# A minibinder against human C11orf68

A methionine at the end of a helix in human UPF0696 protein C11orf68 sat at the heart of this site, surrounded by side chains from helices 1 and 3 of a 103-residue minibinder. All structures and binding effects described here were predicted by computer, and none was measured in a laboratory.

Target sequence: EDGFTAEHLAAEAMAADMDPWLVFDARTTPATELDAWLAKYPPSQVTRYGDPGSPNSEPVGWIAVYGQGYSPNSGDVQGLQAAWEALQTSGRPITPGTLRQLAITHHVLSGKWLMHLAPGFKLDHAWAGIARAVVEGQLQVAKVSPRAKEGGRQVICVYTDDFTDRLGVLEADSAIRAAGIKCLLTYKPDVYTYLGIYRANRWHLCPTLYESRFQLGGSARGSRVLDRANNVELT

Starting binder: GSRELRKEVRELILKAWLLVFKAVELFDKGDVSEAIQVLREAADLFQEAAKLAQKAGDPELAIRALEMAAWVLEYIARLLEKQGKPDEAKQAKERAEQIKEKE

In silico complex, binder last:
């Protein structure tokens, strides 16, 4: 086993959540200021801990863009976690349908498309494209990790508000592709994150619900989307 | 200085989160007593991180670290109730409430 497990990456994300974020909030900031903000804070140069020579002097957990329609999630995460713990000891079968129902019951329906890119021009260009799509209203919320270590990959998360709304999730994939993104995308409902369910788990649950692959000349918006839970191609 | 102290705070917080995820794994395997032991260490690290964050002039991080310590203690309490240890669960809940009242 290497020293970087899914649990380690999740712990890093949780710790980053606790630090300040650099936010462009379209609800309070004119769209005309976006390009200057992107130039000031390219994710390949913003450092996790405020290294000398970086644009930030203080730690930054995440860089984020909120769209005009962004509304903070008010789901019952604590109730979700308690219900999950009770279910694990109940002897009842645990299936993907179990997790879906828990998420619906507790209103923890958000999820995110993820892409992993190395620091540099491709990352900064992809982020700028996503940020513009959010400000223009094609996407609602996105965040990108700052640079934490030399050569390590960074993640862009593009949120959707309801993973059970397949059409909405696929529309977000199309908007990402329209921004020129050609890399592999994976979709993970937030419910799996809050319950600490990663790829190796005893219930054989698949935390990656969808996988999107760029395909020139394929589907209408240039991607092929696989439903990983049911192993069915949707496009 | 203050920069090194703020970096040390983040190292404690990361270590605390690693322990939380280890505890989730232990609980999933049925090792509940071990999960509780690991969670107690995580709660202690979050509280230590909060004290250090205050010393470093970062009261916002101190508040968040205390919130996480309280959350961990509530998690411990739920696990202790499952083990039939309601007195220990009550103690963990009381510690969590004391932390919340000071935020």
């Amino acid at each position: 086993e290497d020293g970087f497990t899914a649990e380690h990456l999740a712990a890093e994300a949780m710790a980053a959540d606790m630090d300040p974020w650099l936010v462009f909030d379209a609800r309070t900031t004119p769209a005309t200021e976006l390009d200057a903000w992107l130039a000031k804070y390219p994710p390949s140069q913003v450092t996790r801990y405020g290294d000398p020579g970086s644009p930030n002097s203080e730690p930054v957990g995440w860089i984020a863009v909120y769209g005009q329609g962004y509304s903070p999630n008010s789901g019952d995460v604590q109730g979700l976690q308690a219900a999950w713990e009770a279910l694990q000891t109940s002897g009842r079968p645990i299936t993907p349908g179990t997790l879906r129902q828990l998420a619906i019951t507790h209103h923890v329906l958000s999820g995110k498309w993820l892409m992993h890119l190395a620091p540099g021009f491709k990352l900064d260009h992809a982020w700028a494209g996503i940020a513009r799509a959010v400000v223009e209203g094609q996407l609602q919320v996105a965040k990108v990790s700052p640079r934490a270590k030399e050569g390590g990959r960074q993640v862009i998360c593009v949120y959707t508000d309801d993973f059970t709304d397949r059409l909405g999730v696929l529309e977000a994939d199309s908007a990402i592709r329209a921004a020129g993104i050609k890399c592999l995308l994976t979709y993970k409902p937030d419910v799996y994150t809050y319950l600490g369910i990663y790829r190796a788990n005893r219930w054989h649950l698949c935390p990656t619900l969808y996988e999107s692959r760029f395909q020139l000349g394929g589907s209408a918006r240039g991607s092929r989307v696989l439903d990983r839970a049911n192993n069915v191609e949707l496009t | 200085g203050s920069r090194e102290l703020r970096k040390e705070v983040r190292e404690l917080i990361l270590k605390a989160w690693l322990l939380v995820f280890k505890a989730v794994e232990l609980f999933d395997k049925g090792d509940v007593s071990e999960a509780i032991q690991v969670l107690r260490e995580a709660a202690d690290l979050f509280q230590e991180a909060a004290k250090l964050a205050q010393k470093a002039g970062d009261p916002e991080l101190a508040i968040r670290a205390l919130e996480m310590a309280a959350w961990v203690l509530e998690y411990i309490a739920r696990l202790l109730e499952k083990q039939g240890k309601p007195d220990e669960a009550k103690q963990a809940k009381e510690r969590a409430e004391q932390i919340k009242e000071k935020e």

At each step, a script introduced mutations into the template, the best binder so far, and the result was compared with that template.

## The end of helix 1 and the hydrophobic core

Step 1 combined D to G at position 28 with W to L at position 71, and the modelled interaction got weaker. Glycine kept a backbone hydrogen bond to target R202 but lost the aspartate's hydrogen bond to Q88 and its contact with W203. On helix 3, L71 lay against target Q78, whereas the tryptophan had grazed Q81. Removing the side chain at 28 was a plausible cause, though neither mutation was tested alone. Both were dropped.

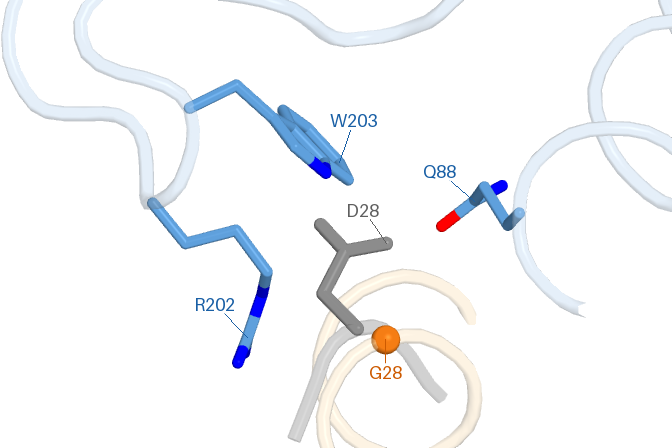
D to G at position 28 near target Q88, R202 and W203, with the old side chain gray, the new residue orange and target residues blue. In every panel, a dashed line is a polar contact in that particular model; the discussion ignores those that don't recur across predictions.

Step 2, F to Y at position 21, F to A at position 27 and L to M at position 61, was predicted to be severely damaging. In the template, F21 nestled among target E7, A10, A11, M14 and Y198, while binder F27 covered target E85 and Q88, and binder L61 met the central methionine, M18. The mutant could not be placed reliably, so its contacts offered no explanation, and it was discarded.

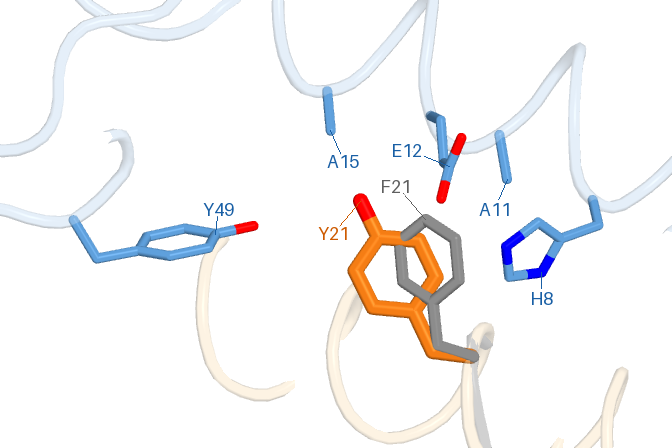
F to Y at position 21, with the old binder overlaid on the new pose, beside target H8, A11, E12, A15 and Y49.

In step 3, V to M at position 24 and R to K at position 64 strengthened the modelled interaction and gave a new template. Like the valine, M24 only brushed target L195 and G196. Like the arginine, K64 rested on target M18 and hydrogen-bonded to its backbone. Binder D28 traded its backbone bond to target R202 for a salt bridge and packing, which may have helped, but neither mutation's own contacts explained the gain.

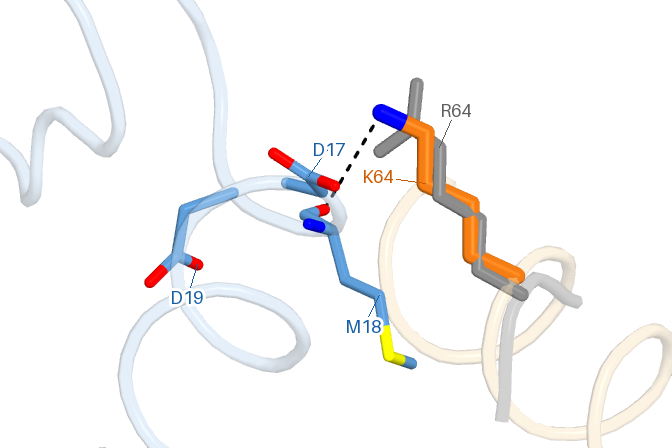
R to K at position 64, with target D17, M18 and D19.

Step 4 made L to M at position 61 alone, which was predicted to be tolerated. The longer side chain still touched target M18 and also reached D19, without net benefit, so leucine stayed. This suggested that the damage in step 2 involved one or both phenylalanine mutations.

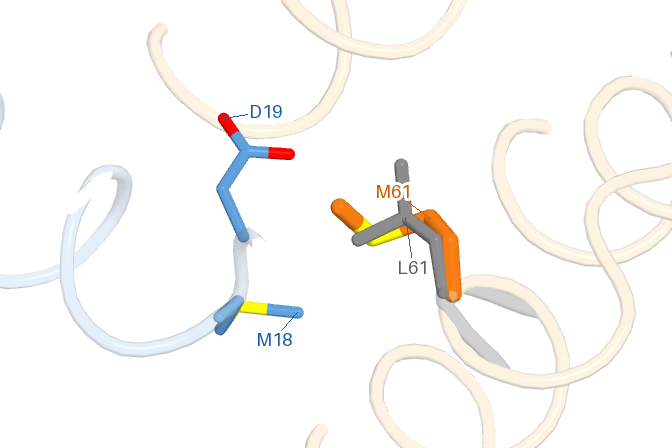
L to M at position 61, with target M18 and D19.

## The patch around target E85 and Q88

With F to S at position 27 and K to R at position 82, step 5 slightly weakened the modelled interaction. Serine gave up the ring's contacts with target E85, Q88 and T89. On helix 3, R82 kept the lysine's contact with target E85, bonded to its backbone and reached T89, perhaps compensating only in part. The template was unchanged.

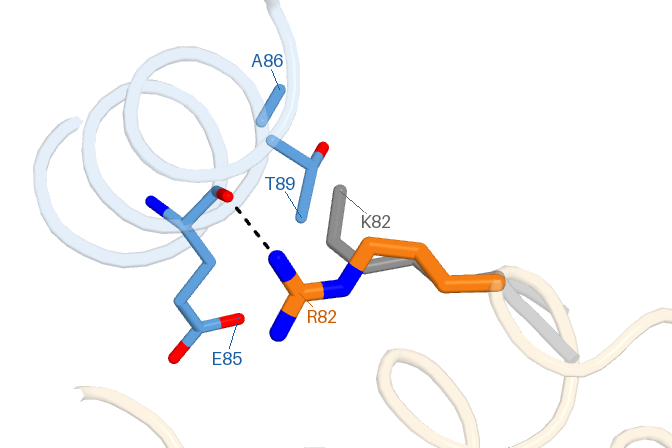
K to R at position 82, with target E85, A86 and T89.

Step 6, D to N at position 28, was predicted to be slightly advantageous and was carried forward. Asparagine kept the contacts with target Q88 and W203 and exchanged the R202 salt bridge for a backbone hydrogen bond. It also bonded to target W84 and the backbones of L195 and G196. An amide can donate hydrogen bonds as well as accept them, which probably suited this pocket better than a carboxylate.

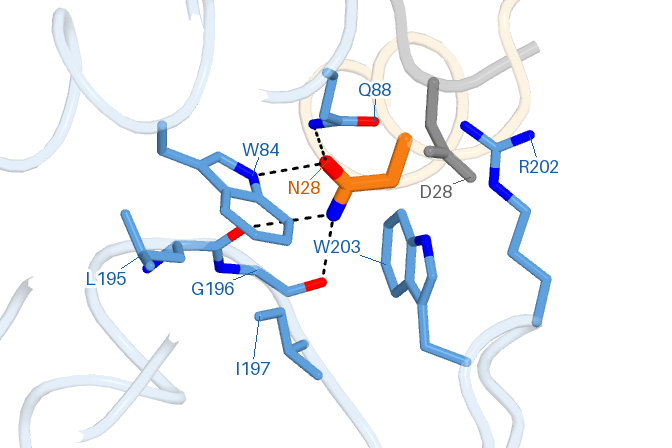
D to N at position 28, among target W84, Q88, L195, G196, R202 and W203.

Step 7 paired Y to W at position 75 with P to D at position 86, leaving the modelled interaction about the same. Tyrosine had leaned on target E85, and tryptophan hydrogen-bonded to it instead. Position 86, on helix 4, had no lasting target contact in either form. Neither mutation was kept.

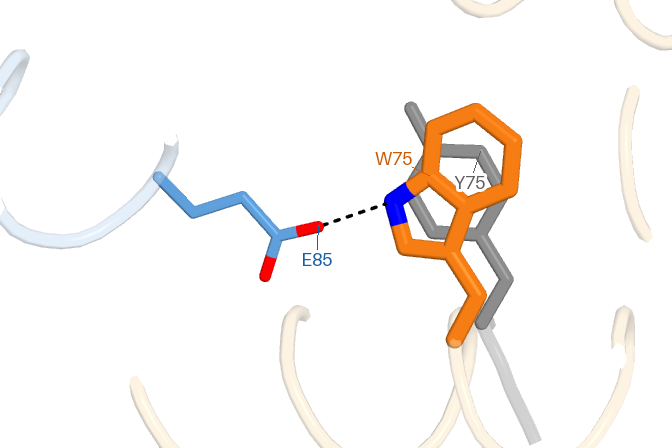
Y to W at position 75, with target E85.

## The charged edges and helix 4

In step 8, R to K at position 6 and K to R at position 7 were predicted to be tolerated. K6 preserved the salt bridge to target E58. R7 reached target Y49 and paired with D51, where the lysine had made no stable contact. Such added salt bridges may gain little because charged groups must shed water to form them. The template stood.

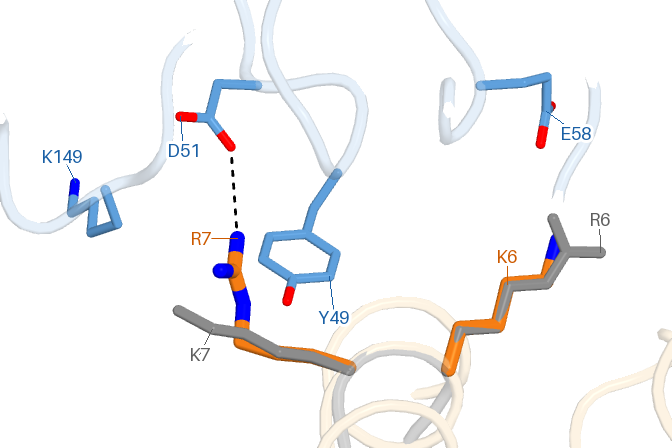
R to K at position 6 and K to R at position 7, with target Y49, D51, E58 and K149.

Step 9, P to E at position 86, made no appreciable difference to the modelled interaction. Glutamate, like proline and aspartate, found no steady partner on the target, and it was not adopted.

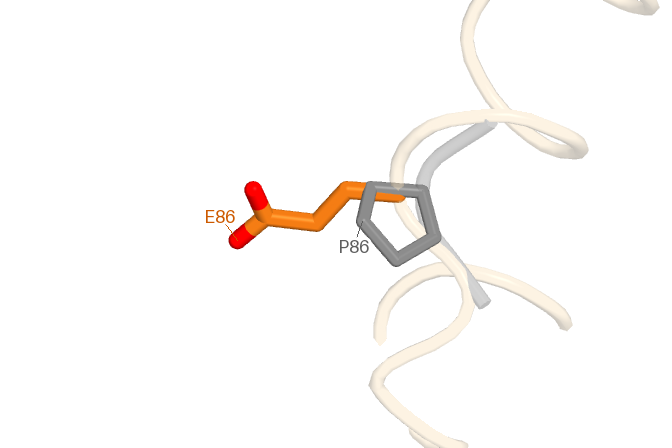
P to E at position 86, with no target residue near enough to draw.

After R to H at position 10 in step 10, the modelled interaction got weaker. Histidine still lay against target Y49 and P59, but the salt bridge to D19 became a hydrogen bond, and binder R6 switched from target E58 to D19. A shorter, mostly neutral side chain was probably a poorer partner for that aspartate. Arginine stayed.

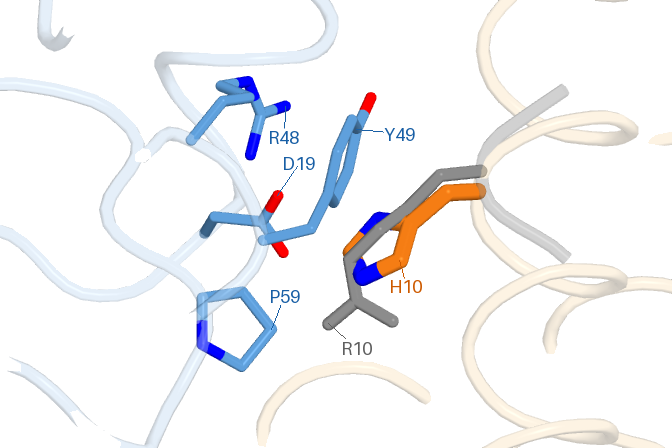
R to H at position 10, with target D19, R48, Y49 and P59.

Step 11 brought together F to S at position 27, Y to W at position 75 and K to R at position 82, a set predicted to be slightly advantageous. S27 merely skimmed target Q88, losing the ring's contact with E85. Binder W75 hydrogen-bonded to target E85 in place of tyrosine's packing, and binder R82 extended the lysine's contact with E85 to target A86. These mutations had not helped in steps 5 and 7, so the gain may have depended on their combination or on the template. All were carried forward.

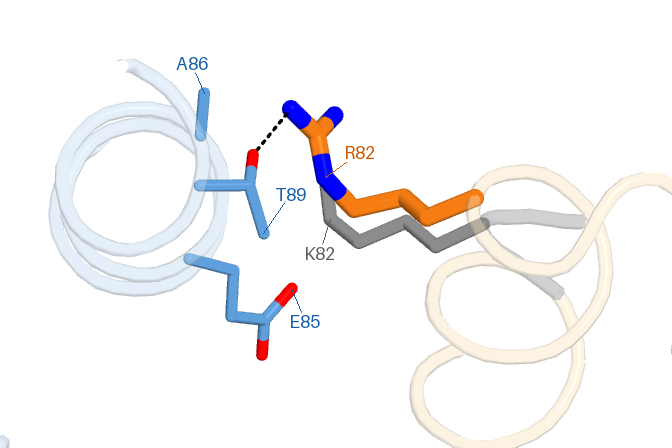
K to R at position 82, beside target E85, A86 and T89.

## Along the face of helix 1

Step 12, W to I at position 17, was predicted to be damaging and was rejected. Tryptophan had spanned target A11, M14, A15 and M18. Isoleucine retained the others but missed M18, and binder I13 lost target A15. The smaller side chain apparently covered too little of this hydrophobic surface.

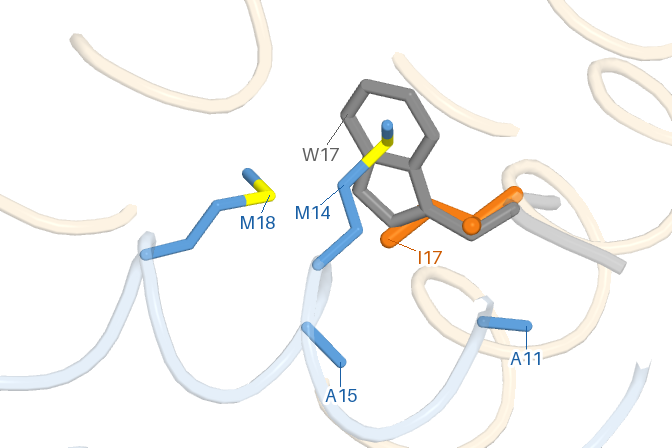
W to I at position 17, with target A11, M14, A15 and M18.

With R to K at position 10 in step 13, the modelled interaction held steady. Lysine kept the salt bridge to target D19 and the contact with Y49, while losing P59 and avoiding the like charge of R48. Taken with step 10, this suggested that positive charge mattered more than touching P59. The template kept arginine.

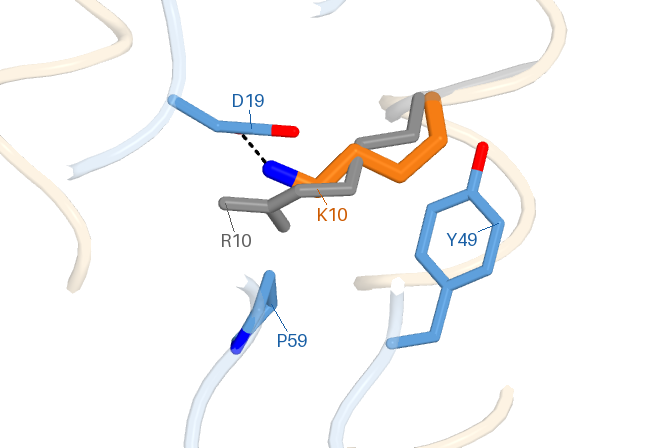
R to K at position 10, with target D19, Y49 and P59.

Step 14 introduced S to A at position 27, N to D at position 28 and W to M at position 75, and the modelled interaction weakened. A27 lost the serine's faint contact with target Q88. D28 lacked the bonds to target W84, L195 and G196, and M75 only grazed target E85, without a hydrogen bond. The loss at 28 agreed with step 6, but the contributions could not be separated. The set was dropped.

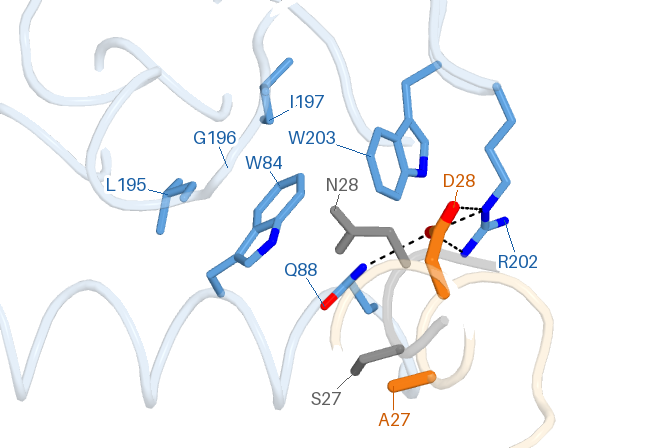
N to D at position 28 and S to A at position 27, with target W84, Q88, L195, G196, R202 and W203.

## The whole interface

The best design came from step 11. It carried M24, S27, N28, K64, W75 and R82, and its confidently modelled interaction was predicted to be far stronger than that of the starting binder.

Final binder: GSRELRKEVRELILKAWLLVFKAMELSNKGDVSEAIQVLREAADLFQEAAKLAQKAGDPELAIKALEMAAWVLEWIARLLERQGKPDEAKQAKERAEQIKEKE

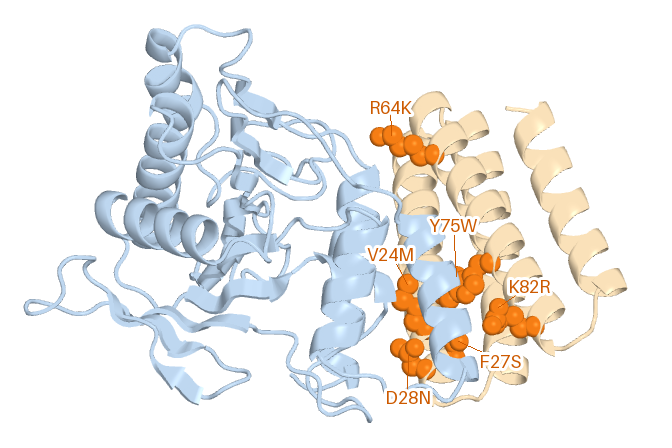
The final complex, with the target pale blue, the binder pale orange and side chains that differ from the start as orange spheres.

The predictions favored a hydrophobic face on binder helix 1 against target A11, M14, A15 and M18, with a large aromatic at position 17. Binder I13, L14, L18 and F21 completed that face, though none was tested alone, while L61, K64 and M68 enclosed target M18 from helix 3. Around this core, the models preferred arginine or lysine at 10 for target D19, and asparagine at 28 for the pocket by target W84 and Q88. Tryptophan at 75, facing target E85, came with a gain only alongside binder S27 and R82.

The changes to avoid were isoleucine at 17 and histidine at 10 and, on the less certain evidence of combined mutations, glycine at 28 and replacing F21 and F27 together. Extra peripheral salt bridges and acidic residues at 86 brought no predicted benefit.